Scientist: The target is an anti-sigma factor antagonist from Mycobacterium.

Target sequence: METDVELDAAQQNPAVSPRSDDVAERLQTNTVRRGSGAILYARGEVDAYTLATWRQVLCETADASCVRGPVIVDITGLDCISCSGLAALANQANTCREQGSDLVVVSRAAIAHRVAAATGLDVRTALRNRS

Binder, starting design: SMPKWKKKIIKLLKKTKKDIEKNANDENAKDAKKAIKKIDELIEQVKKEEDKKKAIKKLIDIALSLAAKYPEFREPIYQLIFDLLEMEEKAN

The two are predicted to dock like this:
């Protein structure tokens, strides 16, 4: 009764259908409010499929109506981040600076080098430490 | 006698140690000990620093690296960073 009961490979292997659920599986985020500041934890991938979500989460985490203090963006859990993802991060850091707050990034060394090289932003990262 | 800003930073560093100890368990005890040792080193460095703004910027940079290295203790380290950033803002 195995094959005639269930649908074909499309139902058992829905890997070819990009959906909002696929975006949630590729990029997972969690925002925590701390006093007047906020922390964004991110894991997974920031790429063409998740870029819109990445921008939205950055904007929401740093929303000036809720956050007056520093914003920490912890990307140590990201497997990759595209050039457009880095640009979104840099743009949000500029927005925070204009509002009188700081955006600081916590990253693994490999990703942190790309943040510094691609953006030129004075973002506080782990780049100067070997870890 | 020690300047007020140094006393405050040392108090923040000691609080961070206490919070790391509170989060320590059998599985992470080795990492907790290493993180606490690094914080003790930072306390000694703060005692020697003469420029408040330079000290705060160095501490934030090192704390960011420490959080990346010991992710299980990120929460107390991020609280330290928030507190240091508040001190930096008031230095205007």
């Amino acid at each position: 009764m195995e094959t005639d009961v269930e649908l074909d490979a499309a139902q058992q292997n829905p890997a070819v259908s990009p959906r909002s659920d696929d975006v949630a599986e590729r990029l997972q985020t969690n925002t925590v409010r701390r006093g007047s500041g906020a922390i964004l934890y991110a894991r997974g991938e920031v790429d063409a499929y998740t870029l819109a979500t990445w921008r939205q989460v950055l904007c929401e985490t740093a929303d000036a109506s809720c956050v007056r203090g520093p914003v920490i963006v912890d990307i140590t859990g990201l497997d990759c981040i595209s050039c457009s993802g880095l640009a979104a991060l840099a743009n949000q850091a500029n927005t925070c600076r204009e509002q009188g707050s700081d955006l600081v990034v916590v990253s693994r060394a490999a990703i942190a080098h790309r943040v510094a090289a691609a953006t030129g932003l004075d973002v506080r990262t782990a780049l100067r430490n070997r870890s | 006698s020690m300047p007020k800003w140094k006393k405050k930073i040392i108090k923040l560093l000691k609080k961070t140690k206490k919070d790391i100890e509170k989060n320590a368990n059998d599985e992470n005890a080795k990492d907790a000990k290493k993180a606490i040792k690094k914080i003790d080193e930072l306390i000694e460095q703060v005692k020697k620093e003469e420029d408040k703004k330079k000290a705060i910027k160095k501490l934030i940079d090192i704390a960011l690296s420490l959080a990346a290295k010991y992710p299980e203790f990120r929460e107390p380290i991020y609280q330290l960073i928030f507190d240091l950033l508040e001190m930096e803002e008031k230095a205007n």

Nothing here is measured in a lab: the structures are computed, and each effect is called from how a structure prediction model scores the interface. First candidate: Asp61→Ala, on the binder's helix 3. Does the change weaken or strengthen the association with the target?

Colleague: It strengthens it, by prediction, so Ala61 is carried forward. The starting design has no confident pose, so there are no earlier contacts to compare. Afterwards, Ala61 lightly touches the target's Leu127. A small nonpolar side chain probably suits a leucine better than a charged one does, but so slight a contact can't account for the gain.

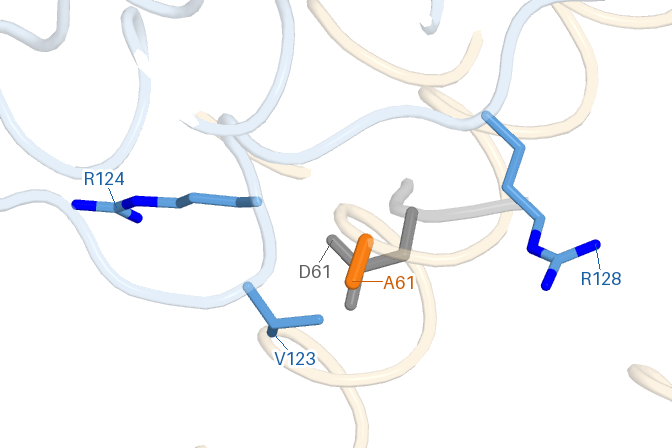
Close-up of Asp61→Ala, with the old side chain in gray, the new one in orange and the target's Val123, Arg124 and Arg128 in blue. Throughout, dashed lines are the polar contacts of just the one model drawn; a bond that most other predictions lack is treated as absent in the text.

Scientist: Next, Glu89→Ala, near the end of helix 4. Is that something I'd regret ordering, binding-wise?

Colleague: Probably; predicted binding gets worse, and the baseline keeps Glu89. Glu89 has no steady contact with the target in the baseline, and the alanine version gives no pose to trust. The contacts don't explain the loss.

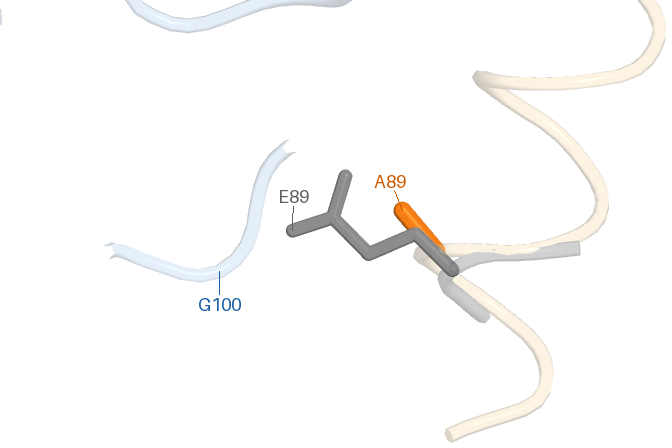
Close-up of Glu89→Ala, with the variant laid onto the earlier design's pose and the target's Gly100 drawn.

Scientist: Leu85→Trp, also on helix 4. Is binding to the target lower or higher after it?

Colleague: Much higher, according to the model, and Trp85 joins the baseline. Leu85 sits against the target's Pro70, Asp102 and Val104. The binder then shifts, and Trp85 rests on Pro70 while the binder's Phe82 gains contact with Gly37. The shift has costs: Ile60 loses its packing on Arg124, and Glu88 its salt bridge with that same arginine. My inference is that a broad aromatic side chain covers the proline better than leucine does.

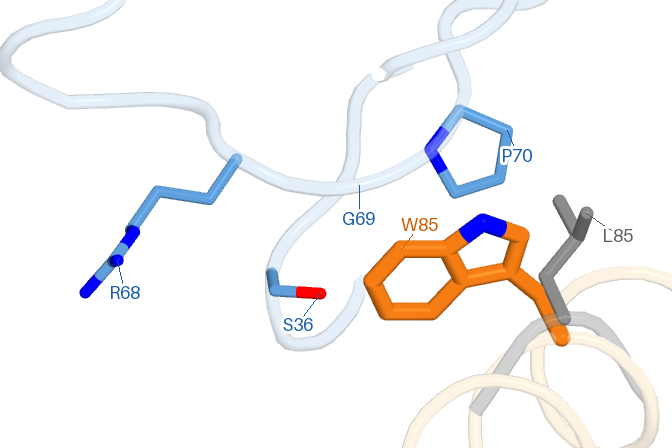
Close-up of Leu85→Trp, with the old binder laid onto the new pose and the target's Ser36, Arg68, Gly69 and Pro70 drawn.

Scientist: Phe82→Glu, one turn before that tryptophan. How does it rank against the baseline?

Colleague: Far below it, in the predictions, so Phe82 stays. Phe82 lies among the target's Arg34, Gly37, Ala38, Ile39, Pro70 and Ile72. With glutamate there, no reliable pose remains. Arg34 might welcome a negative charge, but the rest of that patch is mostly nonpolar, which likely makes it a poor home for one.

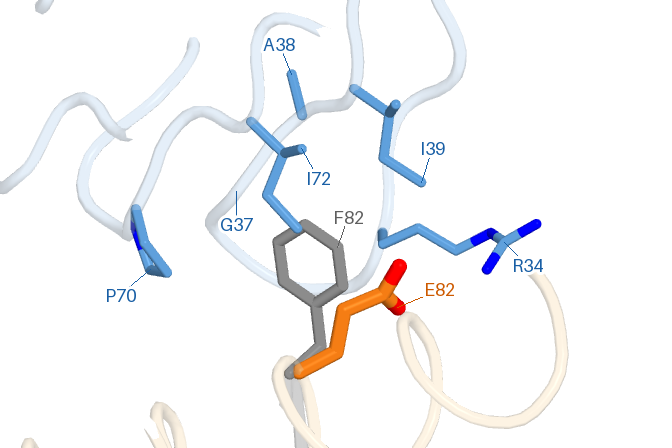
Close-up of Phe82→Glu, with the variant laid onto the earlier design's pose and the target's Arg34, Gly37, Ala38, Ile39, Pro70 and Ile72 drawn.

Scientist: A double candidate: Ala68→Glu on helix 3 with Phe82→Val on helix 4. Does the pair weaken or strengthen the association?

Colleague: It weakens it, the model says, and neither change is kept. Ala68 only grazes Val106 and Ser107, whereas Glu68 reaches Thr125 and Ala126 in a shifted pose. Val82 keeps just Arg34 and Ile39 of phenylalanine's six neighbors. Glu86 gains hydrogen bonds to Ser36, and Gln79 trades its hydrogen bond with Arg34 for plain packing. Valine's smaller size may be what hurts, but the two changes can't be separated.

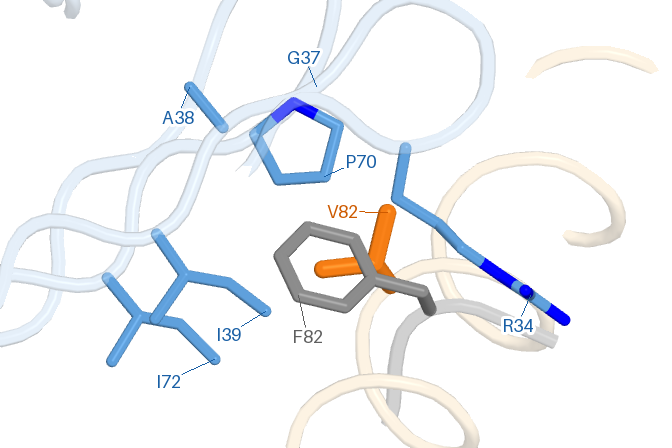
Close-up of Phe82→Val, with the target's Arg34, Gly37, Ala38, Ile39, Pro70 and Ile72 drawn.

Scientist: Glu86→Ile, on helix 4. Would I regret ordering it?

Colleague: Probably; binding is predicted to get worse, so Glu86 stays. Neither side chain holds a steady contact with the target, so the contacts offer no reason.

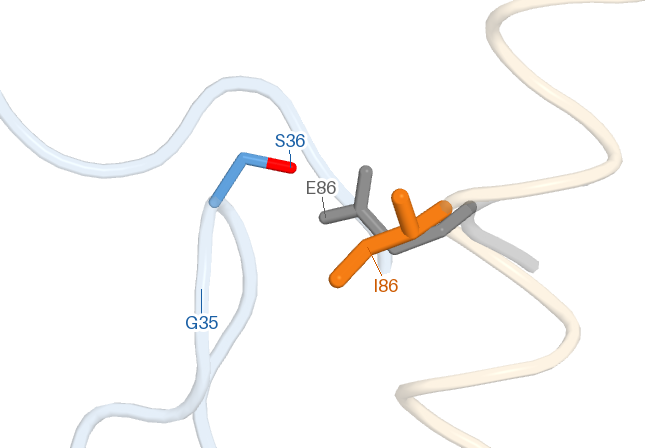
Close-up of Glu86→Ile, with the target's Gly35 and Ser36 drawn.

Scientist: Back to position 82, with Phe82→Met. Is binding lower or higher?

Colleague: Lower, by prediction, and phenylalanine remains in the baseline. Met82 touches the same six target residues, and the backbone of Ala61 even gains a hydrogen bond to Arg124. A contact list can't show why this loses. One possibility is that the patch favors a flat aromatic ring over a flexible chain.

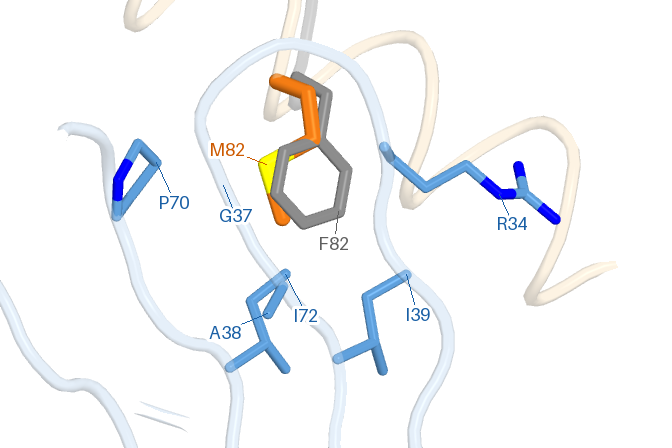
Close-up of Phe82→Met, with the target's Arg34, Gly37, Ala38, Ile39, Pro70 and Ile72 drawn.

Scientist: Tyr78→Trp, one aromatic for another on helix 4. Where does it rank?

Colleague: Far below the baseline in the predictions, so Tyr78 stays. Tyr78 packs among the target's Ile39, Tyr41, Ile72, Asp74 and Val106, and hydrogen-bonds to Asp74. The tryptophan version has no dependable pose. Perhaps the larger side chain simply doesn't fit.

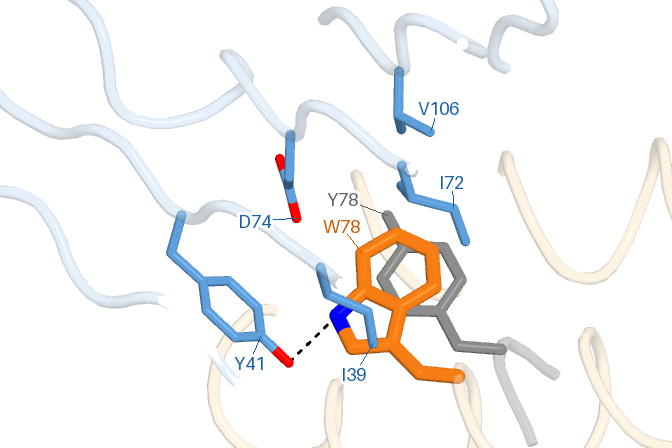
Close-up of Tyr78→Trp, with the target's Ile39, Tyr41, Ile72, Asp74 and Val106 drawn.

Scientist: Three changes together: Lys58→Tyr and Ala68→Gly on helix 3, and Gln79→Asp on helix 4. Weaker or stronger association?

Colleague: Stronger, as modelled, and all three are carried forward. Lys58 has no steady contact; Tyr58 packs on the target's Arg130. Gly68 makes only light touches, on Thr76, Val106, Ser107 and Arg108. Gln79's hydrogen bond to Arg34 becomes a salt bridge from Asp79, and the binder's Glu75 now packs on Tyr41 as the pose shifts. Pairing opposite charges at Arg34 plausibly helps, but no candidate isolates it from the other two changes.

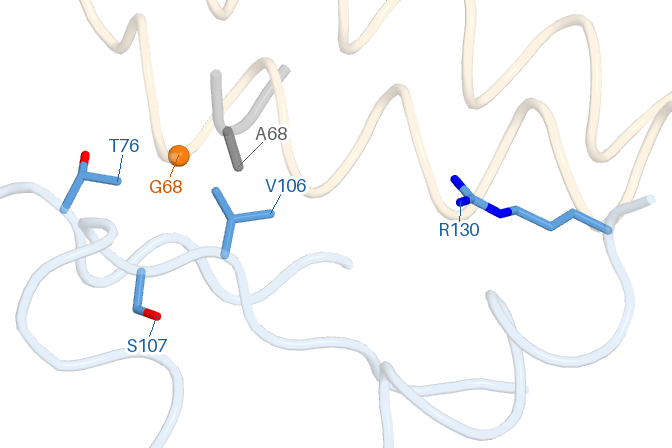
Close-up of Ala68→Gly, with the target's Thr76, Val106, Ser107 and Arg130 drawn.

Scientist: Leu64→Thr on helix 3 with Arg74→Lys on helix 4. Is this pair one to regret?

Colleague: No, it improves predicted binding, and both changes enter the baseline. Leu64 packs on the target's Val104; Thr64 reaches Val104 and Val106. Lys74 keeps arginine's salt bridge with the target's Asp74 and its hydrogen bond to Thr76, giving up only the packing on Tyr41. Trp85 also gains packing and a hydrogen bond at Asp102. Keeping the positive charge beside Asp74 probably matters, though which change brings the gain is unknown.

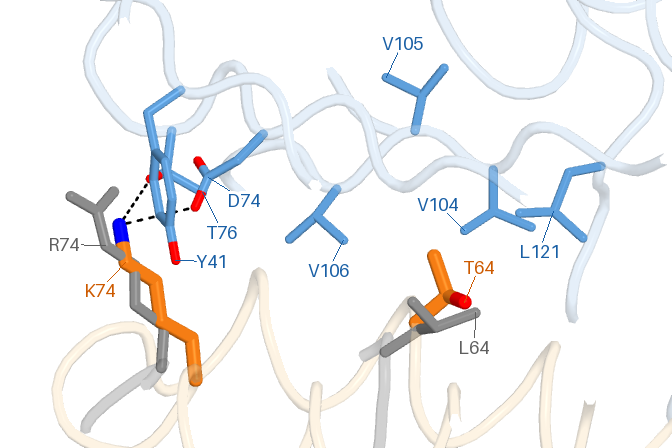
Close-up of Arg74→Lys and Leu64→Thr, with the target's Tyr41, Asp74, Thr76, Val104, Val105, Val106 and Leu121 drawn.

Scientist: Ala67→His on helix 3, plus Glu75→Asp and Tyr78→Phe on helix 4. Is binding lower or higher?

Colleague: Much lower, by prediction; none of the three is kept. In the baseline, Ala67 packs on Val106, Glu75 pairs with Arg34 and hydrogen-bonds to Tyr41, and Tyr78 hydrogen-bonds to the target's Asp74. The candidate adopts a different pose: His67 meets Pro70, Asp75 holds nothing steadily, and Phe78 moves to Pro70, Val104 and Arg124. Phenylalanine lacks the hydroxyl needed for the Asp74 bond, which may contribute, but the three can't be untangled.

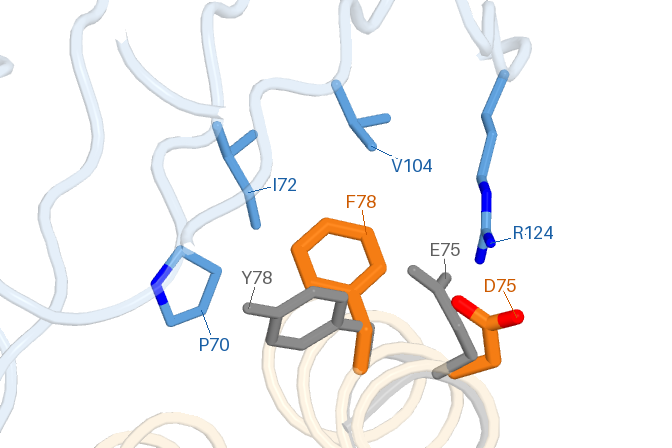
Close-up of Tyr78→Phe and Glu75→Asp, with the old binder laid onto the new pose and the target's Pro70, Ile72, Val104 and Arg124 drawn.

Scientist: Gln45→His on helix 2, Ala67→Arg on helix 3 and Glu75→Asp on helix 4. How does that rank?

Colleague: Far below the baseline, as computed, and all three are dropped. Gln45 has no steady contact to lose, while Ala67 and Glu75 have the ones just described. No trustworthy pose is left to inspect. A large, charged arginine in place of the small alanine against Val106 is one suspect, but only one of three.

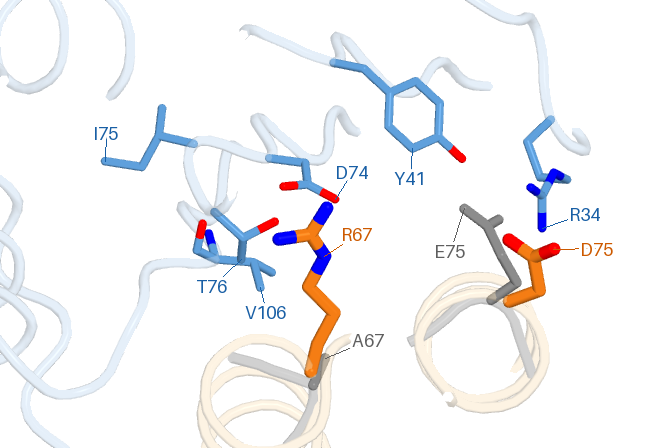
Close-up of Glu75→Asp and Ala67→Arg, with the variant laid onto the earlier design's pose and the target's Arg34, Tyr41, Asp74, Ile75, Thr76 and Val106 drawn.

Scientist: Gln45→Asp on helix 2 with Phe82→Tyr on helix 4. Does that weaken or strengthen the association?

Colleague: Neither; the prediction is about the same, and the baseline stays as it is. Position 45 has no steady contact either way. Tyr82 keeps Arg34, Ile39, Pro70 and Ile72, loses Gly37, and hydrogen-bonds to the backbone of Ala38 and Pro70. Tyrosine keeps the aromatic ring, which may be why the patch tolerates it.

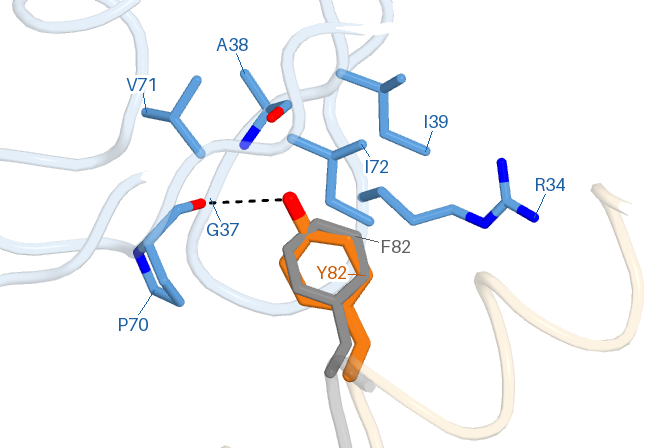
Close-up of Phe82→Tyr, with the target's Arg34, Gly37, Ala38, Ile39, Pro70, Val71 and Ile72 drawn.

Scientist: Glu75→His with Tyr78→Asp, both on helix 4. Regrettable, binding-wise?

Colleague: Probably; predicted binding gets much worse, so Glu75 and Tyr78 remain. His75 holds nothing steadily, so the salt bridge with Arg34 is gone. Asp78 contacts Val32 and Tyr41 instead of tyrosine's neighbors. The pose shifts, and Lys74 loses its salt bridge with the target's Asp74. New contacts at Arg124, Thr125 and Arg128 don't make up for it. Replacing a large aromatic with a small acid near the target's own Asp74 looks unfavorable, though the histidine may share the blame.

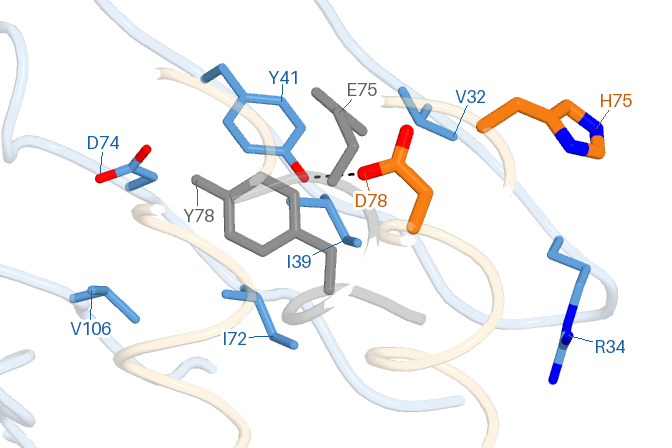
Close-up of Tyr78→Asp and Glu75→His, with the target's Val32, Arg34, Ile39, Tyr41, Ile72, Asp74 and Val106 drawn.

Scientist: Tyr58→Val on helix 3 with Lys74→Glu on helix 4. Lower or higher?

Colleague: Much lower, the model predicts, and both are rejected. In the baseline, Tyr58 packs on Ala126 and Leu127, and Lys74 pairs with the target's Asp74. The candidate has no confident pose. Glutamate would set negative against negative at Asp74, a likely problem, but the loss of Tyr58 can't be ruled out.

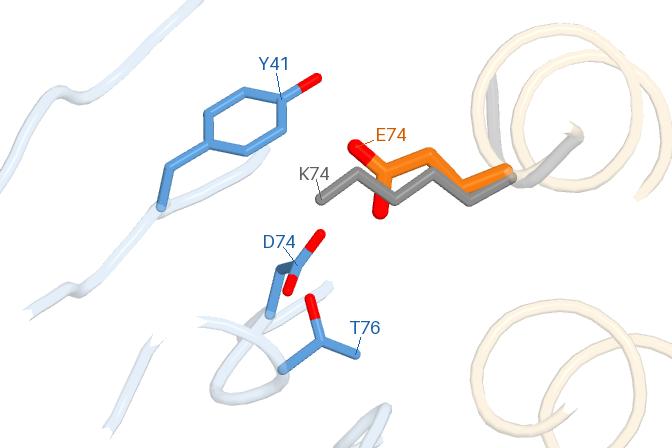
Close-up of Lys74→Glu, with the variant laid onto the earlier design's pose and the target's Tyr41, Asp74 and Thr76 drawn.

Scientist: Phe82→Ser, alone. Where does it rank?

Colleague: Below the baseline, by prediction, so Phe82 stays. Ser82 only brushes Arg34 and Pro70. As the pose shifts, Trp85 loses Ile72 and its hydrogen bond to Asp102, picking up Gly69 and Ser101, and Thr64 lets go of Val104. Serine is probably too small and polar to fill phenylalanine's place.

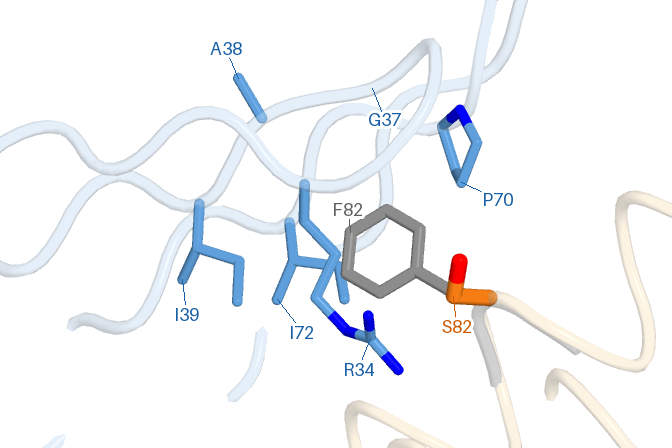
Close-up of Phe82→Ser, with the target's Arg34, Gly37, Ala38, Ile39, Pro70 and Ile72 drawn.

Scientist: So which design stands as the overall best?

Colleague: The one carrying Tyr58, Ala61, Thr64, Gly68, Lys74, Asp79 and Trp85. It is predicted to be far better than the start, with a confident interface.

Final design: SMPKWKKKIIKLLKKTKKDIEKNANDENAKDAKKAIKKIDELIEQVKKEEDKKKAIKYLIAIATSLAGKYPEFKEPIYDLIFDLWEMEEKAN

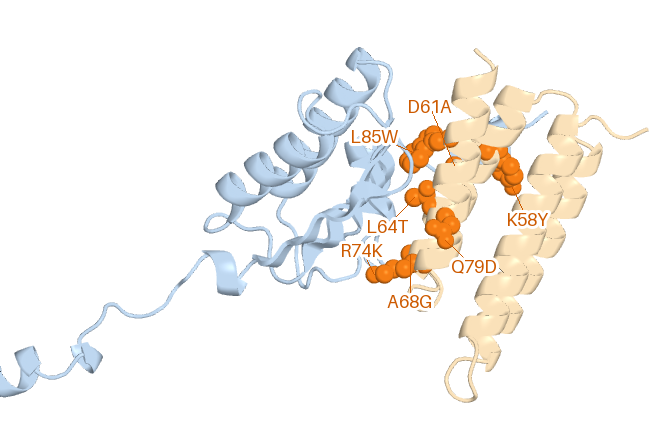
The whole final complex, with the target in pale blue, the binder in pale orange and the side chains that differ from the start as orange spheres.

Scientist: What does this target want from a binder?

Colleague: The predictions favor a helix 4 that combines aromatics with well-placed charges. Position 82 wants an aromatic ring against Ile39, Pro70 and Ile72: phenylalanine serves, tyrosine looks level, and methionine, serine and glutamate each lose on their own. Position 85 wants tryptophan, over Pro70 and beside Asp102. Position 78 wants tyrosine; tryptophan fails alone, while phenylalanine and aspartate fail only in combinations.

Charges should oppose the target's: Glu75 and Asp79 facing Arg34, Lys74 facing Asp74. That rests on combined changes, so hold it more loosely. So does the case on helix 3 for Tyr58 near Ala126 and Leu127, Thr64 by the valines, and a small residue at 67 against Val106.

Avoid acids in the nonpolar patch under position 82, and be wary of bulk at 78. Don't assume that residues without contacts are free to change, either: replacing Glu86 or Glu89 is predicted to hurt, for reasons the contacts don't show.